# Reading a binding surface, one side chain after another

The target is a putative bacterial pterin-4-alpha-carbinolamine dehydratase. The site runs along one of its β-strands and across the neighbouring sheet, bordered by helix and loop residues.

Target sequence: MKRLSEYPCAATPKGAPKLTDEQQRELVQQIVDWQIELNSGTAQLSRVYQVDNFVQAMAFANQITLIAEDGNHHPALLVEWGRIRVSWWSHSIGGLHLNDFVMAAKTDEIYNAL

The starting minibinder, 76 residues long: DDSVFEKHPDEKSALIRFPPDSSKDVAQILTLINRKSGKALVIDYDKDGKVISKTRGSASNFDLEALFKDFSAFPN

In silico complex, binder last:
Amino acid sequence: MKRLSEYPCAATPKGAPKLTDEQQRELVQQIVDWQIELNSGTAQLSRVYQVDNFVQAMAFANQITLIAEDGNHHPALLVEWGRIRVSWWSHSIGGLHLNDFVMAAKTDEIYNAL
Amino acid sequence: DDSVFEKHPDEKSALIRFPPDSSKDVAQILTLINRKSGKALVIDYDKDGKVISKTRGSASNFDLEALFKDFSAFPN
């Protein structure tokens, strides 16, 4: 069985169905440090990572940008001294798709390799 | 024990957003806030990483947490 991080990611097709609440709960258990947040009715995956300083937070953000370009799927990144908050969701459907969970898992692997 | 967070107060924040592909030449927006100086800088980049524009402002005019969470801030 493949880990989430091993799945390919591509831009979420317009009109793809949003994941159900049950599907989201099952998938988020595979990325235990992530939270599902509702912001203005849009479900988003969010995690805060701890790093050493602002430079290291920016370096991590740049590595996330590389996987985002490769997968044609992009996050929001809030970089502060010693921490970075990352959010994934699918713009095209206004919610969560498998791609978002895959990217969250890939983001975790970048962090764990630091 | 000092922690990394206690050695250097958080003076800077950077928000990186990627507008949807549908409406403009802008592929990435960097919003940089310096809380000590009270200044902000917004840089728009194209898909090749080239600077399209730089806009200066006041840090107090930006709520980075709200912008981080608000997908609707981009044009539909």
């Amino acid at each position: 069985m493949k880990r989430l991080s091993e799945y390919p990611c591509a831009a979420t097709p317009k009109g793809a169905p949003k994941l159900t609440d049950e599907q989201q709960r099952e998938l988020v258990q595979q990325i235990v440090d992530w939270q599902i947040e509702l912001n203005s009715g849009t479900a988003q995956l969010s995690r805060v990572y701890q790093v050493d300083n602002f430079v290291q937070a920016m370096a991590f953000a740049n590595q996330i940008t590389l996987i985002a370009e490769d997968g044609n799927h992009h996050p929001a990144l809030l970089v502060e001294w010693g921490r970075i908050r990352v959010s994934w969701w699918s713009h095209s459907i206004g919610g969560l798709h498998l791609n978002d969970f895959v990217m969250a898992a890939k983001t975790d692997e970048i962090y764990n390799a630091l | 024990d000092d922690s990394v967070f206690e050695k250097h107060p958080d003076e800077k924040s950077a928000l990186i957003r990627f507008p949807p592909d549908s409406s403009k030449d802008v592929a990435q927006i960097l919003t940089l806030i310096n809380r000590k100086s009270g200044k902000a800088l917004v840089i728009d980049y194209d898909k090749d990483g080239k600077v399209i524009s730089k806009t200066r402002g006041s840090a107090s005019n930006f709520d980075l947490e709200a912008l981080f969470k608000d997908f609707s801030a981009f044009p539909n």

The binder's first strand pairs with the target's backbone at L77 and V79, and its helix lies over the target's L78 and R85. None of these binders has been made or tested, so every structure and outcome is a prediction. Each step modifies the best design so far, and its edits are kept only if it does better. Edited residues always belong to the binder, and the partners they touch belong to the target.

## The aromatic contacts and their neighbours

Binder F18 touches the target's T65, H74 and P75, F68 covers A76, L77, L78, R85, V86 and S87, and K69 rests against N39 near R85. What happens with F18Y/F68N/K69E?

The modelled interaction gets much weaker, and the binder shifts position. Each new residue forms a hydrogen bond: Y18 to T65, N68 to S87 and E69 to S40. These probably cannot repay the loss of a broadly buried ring at position 68, though the step does not separate the edits.

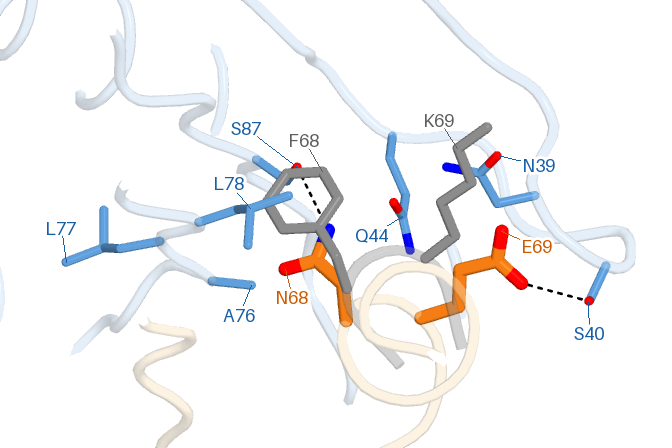
F68N and K69E near target N39, S40, L78 and S87, with old side chains gray, new ones orange and target residues blue. Each close-up shows one of several predicted models, with close polar atoms joined by dashes; the description keeps to bonds found in a majority of the models.

What about F18A/L32F, which removes the ring beside target T65, H74 and P75 and adds one where the binder's second strand has no steady contact?

This is predicted to impair binding. F32 reaches target F54, but A18 keeps only H74, while binder L15 and P20 lose their contacts with L78 and H91. The added ring apparently does not make up for the missing one.

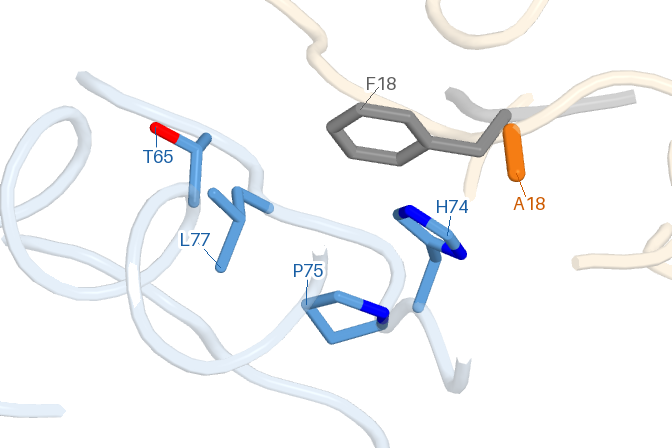
F18A beside target T65, H74 and P75.

Binder D10 lies against W81, E65 forms a salt bridge with R85, and F68 covers the sheet around L78. How does D10S/E65R/F68W fare?

It is a poorer predicted binder. W68 touches the same residues as phenylalanine, while S10 only grazes W81. R65 finds a salt bridge with E80 but sits near the target's positive R83, and binder S13 loses its hydrogen bond to E80. The cost could lie in these polar changes or in the larger ring.

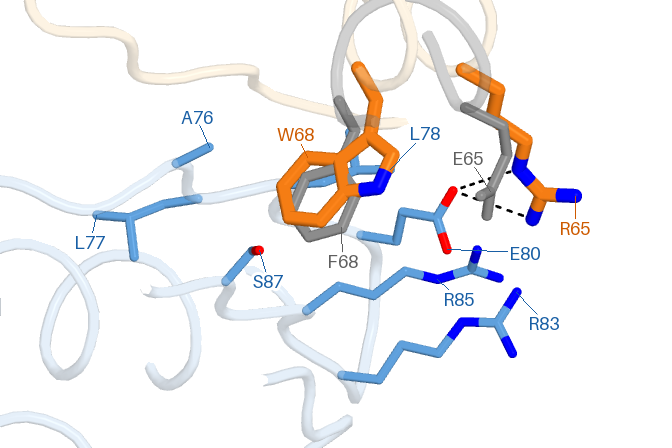
F68W and E65R with target L78, E80, R83 and R85.

Suppose the ring over that sheet gains just a hydroxyl, and binder R35, which has no steady partner, loses its charge. What does R35Q/F68Y do?

Predicted binding is essentially unchanged, so the starting design stays. Y68 keeps most of the ring's contacts and hydrogen-bonds to S87, including its backbone, while Q35 finds no partner. The site seems to tolerate tyrosine, perhaps because the new bonds roughly repay the cost of taking a hydroxyl out of water.

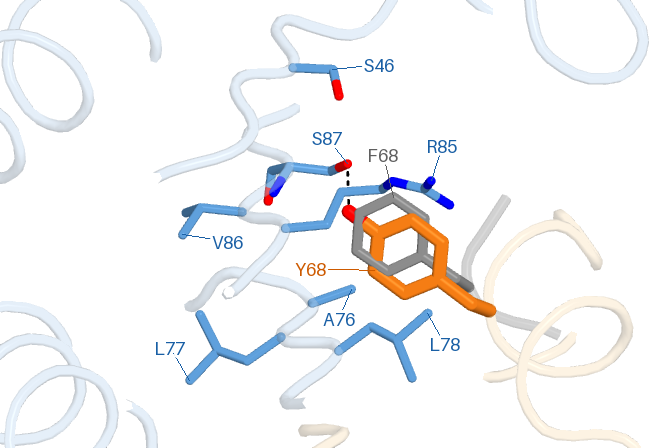
F68Y among target A76, L78, R85 and S87.

## The paired strand and the flanking loops

Binder A14 and I16 make backbone hydrogen bonds with V79 and L77 respectively, and I16 also nestles against L77. What would you expect from A14P/I16Q?

The pair is expected to reduce affinity sharply, and the binder can no longer be placed reliably on the target. There are no new contacts to interpret, but chemistry suggests a cause: proline lacks the amide hydrogen used in strand pairing, and glutamine makes a hydrophobic position polar.

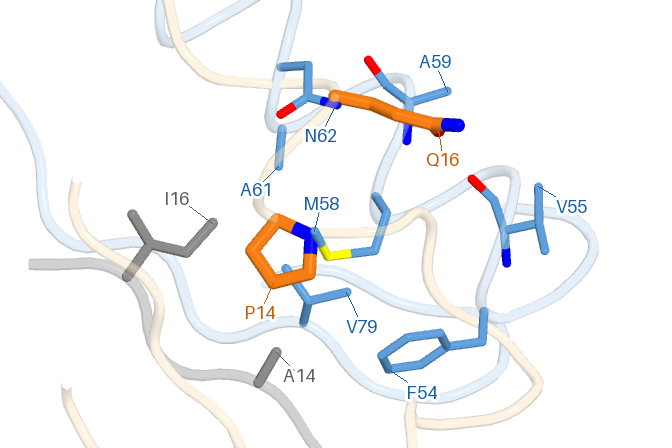
A14P and I16Q, laid onto the earlier design's pose, near target F54, M58 and V79.

Binder L15 touches L78, K69 touches N39, and F71 leans on W89 and H91. What if all of them shrink, as in L15A/K69A/F71V?

Predicted binding is reduced. A15 and A69 hardly reach the target. V71 touches T42 and W89 and makes a backbone hydrogen bond to H91, but binder P20 loses its contact with H91. Less buried surface is a plausible explanation, with no single edit clearly responsible.

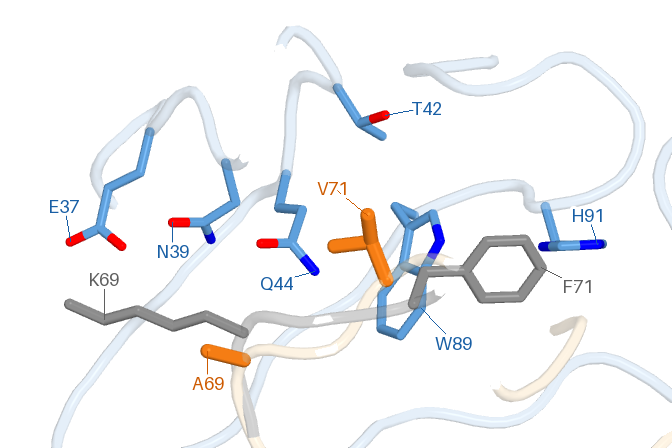
F71V and K69A with target N39, T42, W89 and H91.

Now take V4F/L15A. Binder V4 has no steady contact, so how much does it matter that L15, which meets target L78, is shortened?

The modelled interaction gets weaker. F4 still has no partner, and A15 merely brushes L77. Binder S13 also loses its bond to E80, and F68 its contact with V86. This points toward the leucine, which may help seat its neighbours as well as cover L78.

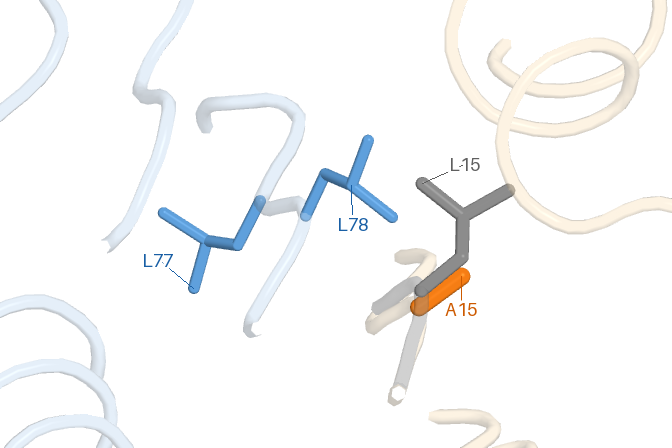
L15A beside target L77 and L78.

A14D/I16E/F71M puts acids at the positions paired with target V79 and L77, and a flexible chain in place of the ring at W89 and H91. Which way does it go?

The result is a far poorer predicted binder, with no dependable placement on the target. Burying negative charges along a hydrophobic strand is likely to be costly. The methionine's own effect cannot be read from this step.

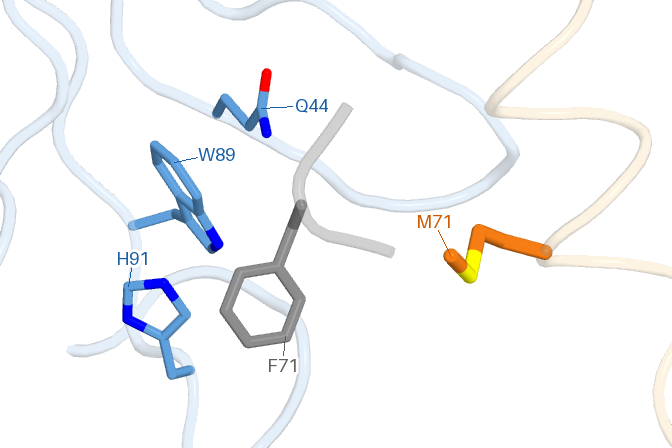
F71M, laid onto the earlier design's pose, near target Q44, W89 and H91.

Binder K7 has no steady partner, and K12 lies against target F54. What comes of K7E/K12V?

It is predicted to improve binding, and both edits enter the best design so far. V12 keeps the F54 contact, E7 has no partner, and binder S13 now also rests against E80. Valine favors strands and may suit an aromatic neighbour better than lysine does, though the shift in overall charge could also contribute.

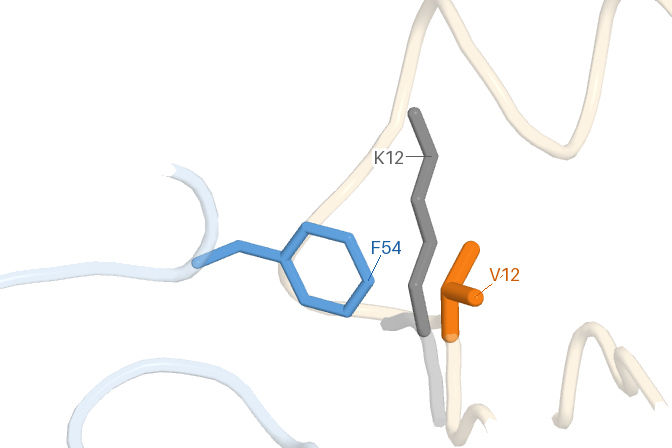
K12V next to target F54.

## Where strand and helix meet the sheet

In this updated design, A14 touches F54 and pairs with V79, L15 meets L78, and E65 bridges to R85. How does A14L/L15A/E65T compare?

Predicted binding is greatly reduced, and the binder moves. L14 keeps the pairing and touches F54, M58 and V79, but A15 and T65 make only glancing contacts, and binder L64 leaves L78. Uncovering L78 and losing the R85 bridge may outweigh anything the new leucine offers.

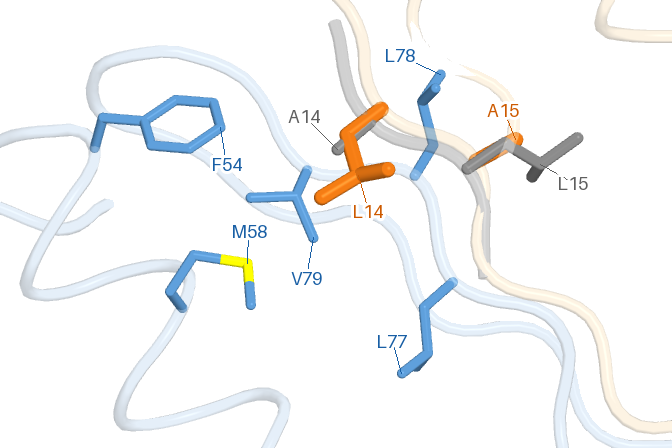
A14L and L15A with target F54, M58, L78 and V79.

Binder P9 sits against F54 and W81, L15 against L78, and K69 against N39, with a backbone hydrogen bond to Q44. Where does P9I/L15A/K69R lead?

It leads to a much weaker modelled interaction. R69 gains a salt bridge with E37 but lies near the target's positive R85. I9 retains only W81, A15 scarcely reaches L78, and binder S13 lets go of E80. Lost nonpolar contact again seems to count for more than a new charge pair.

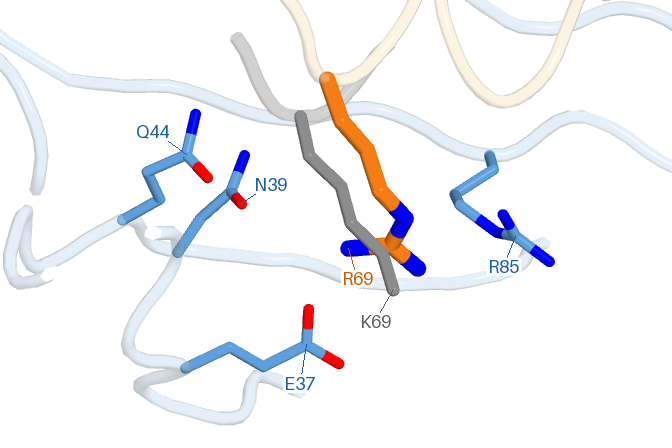
K69R among target E37, N39, Q44 and R85.

On the binder's helix, L64 touches L78 and E65 pairs with R85. What is the effect of L64F/E65R?

This step is predicted to impair binding severely. F64 still touches L78, but R65 has no steady partner. Replacing an acid with a base near target R85 is a likely cost, and the rigid ring may also fit less well than leucine.

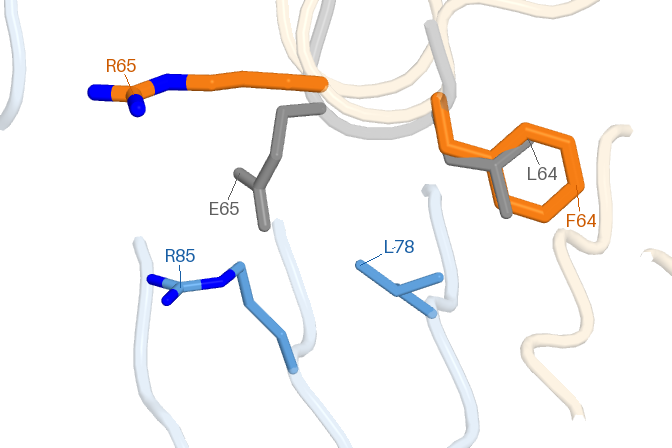
L64F and E65R with target L78 and R85.

Binder S13 hydrogen-bonds to E80, and A14 sits by F54 while pairing with V79. What if both grow, through S13L/A14W?

Affinity is expected to fall. L13 touches E80 without the hydrogen bond, and W14 reaches F54 and M58 with its pairing intact. Elsewhere, binder V12, F18 and L64 lose contact with F54, T65 and L78 respectively, suggesting that the added bulk nudges other parts out of place.

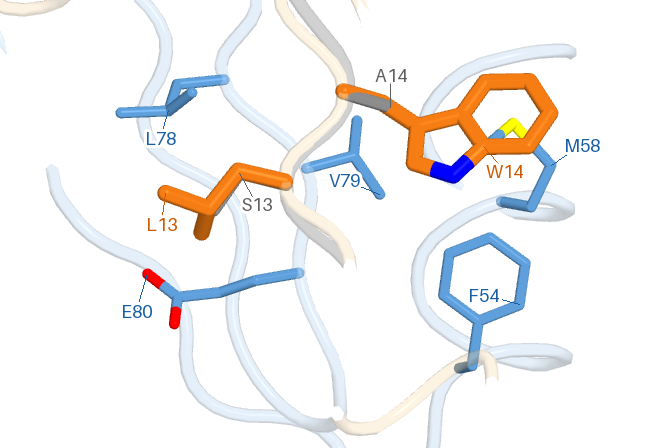
A14W and S13L near target F54, M58, V79 and E80.

Both L15 and F68 of the binder lie against target L78, and the ring spreads over the surrounding sheet. How does the interface respond to L15K/F68L?

The modelled interaction becomes far weaker. Both new side chains only skim L78, and the binder's helix loses the contacts of L64 with L78, E65 with R85 and K69 with N39. Binder F71 now reaches A76 and L78, perhaps entering vacated space. Being hydrophobic is apparently not enough at position 68, although the lysine may share the blame.

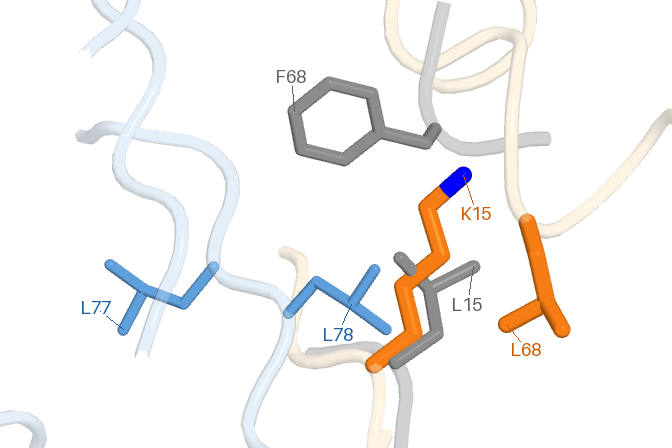
F68L and L15K by target L77 and L78, with the old binder laid onto the new pose.

Consider S13A/A14I/P19A. Binder S13 bonds to E80, A14 meets F54 and V79, and P19 has no steady partner, so what follows?

Predicted binding is improved, and these edits join K7E/K12V in the best design so far. A13 still touches E80, I14 keeps both F54 and the V79 pairing, and A19 has no partner. Binder V12 leaves F54, while binder R35 gains a salt bridge with E80. That bridge also appears in several poorer variants, so it is no guarantee of a gain. Isoleucine's preference for strands may help, but the contacts do not settle the cause.

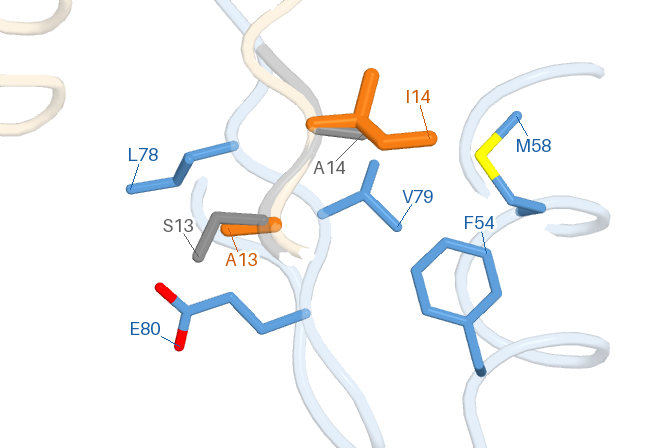
A14I and S13A near target F54, M58, V79 and E80.

## The loop rim and the adjoining sheet

Binder F62 has no steady contact, while F71 lies against W89 and H91. What does a hydroxyl on each ring, F62Y/F71Y, do?

It is expected to enhance affinity, and both edits are carried forward. Y71 keeps W89 and H91 and adds A76, Y62 has no partner, and binder L15 eases away from L78. The wider reach of Y71 is the likelier cause, though an indirect effect of Y62 remains possible.

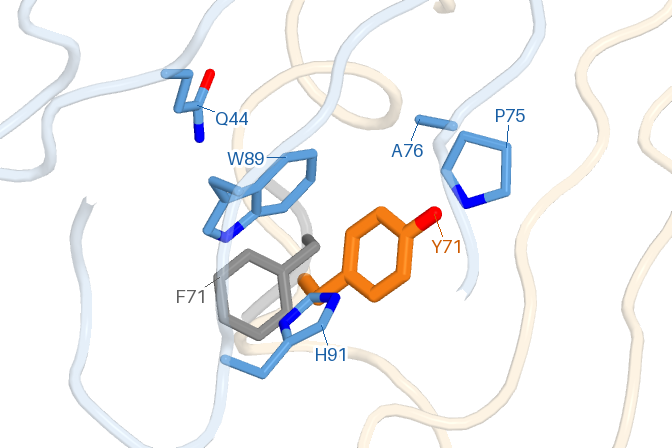
F71Y with target A76, W89 and H91.

Binder L15 now only brushes L77 and L78, while F68 still spans the sheet from A76 to S87. What happens when L15F/F68V moves the ring from helix to strand?

The design becomes a much poorer predicted binder. F15 gains A76 and L78, but V68 holds only L78 and R85. A ring supplied from the strand apparently cannot replace the broad coverage from the helix.

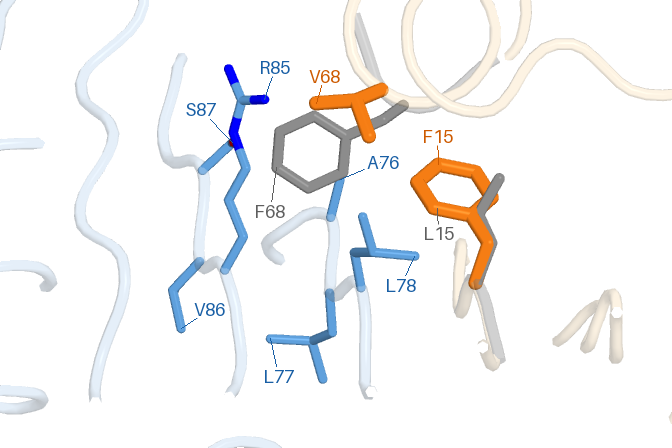
F68V and L15F over target A76, L78, R85 and S87.

## The whole interface

The best design overall carries K7E/K12V/S13A/A14I/P19A/F62Y/F71Y. It is a far better predicted binder than the start, and its interface is modelled with confidence.

Final sequence: DDSVFEEHPDEVAILIRFAPDSSKDVAQILTLINRKSGKALVIDYDKDGKVISKTRGSASNYDLEALFKDYSAFPN

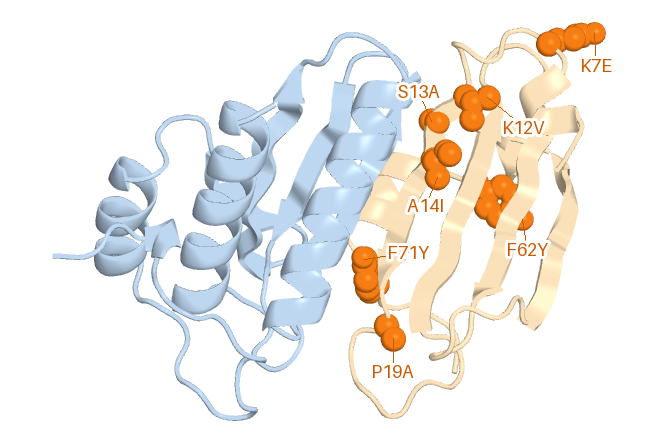
The final complex, with the target pale blue, the binder pale orange and side chains that differ from the start as orange spheres.

So what does this target want? The predictions favor a binder strand whose positions 14 and 16 pair with target V79 and L77, with isoleucine at both in the best design. Variants with proline and glutamine, or with acids, at these positions lose their placement. Leucine and tryptophan at 14 appear only in poorer designs, always alongside other edits.

Over the target's sheet, the predictions favor phenylalanine at binder position 68, with tyrosine tolerated, and leucines at 15 and 64 near target L78. Toward the rim, they favor F18 against target T65, H74 and P75, and Y71 against A76, W89 and H91. V12 and A13 belong to successful combinations, though neither is tested alone.

The predictions argue against shrinking binder positions 15, 18 or 68, against arginine at 65 near the target's arginines, and against giving up broad nonpolar contact for an extra hydrogen bond or salt bridge.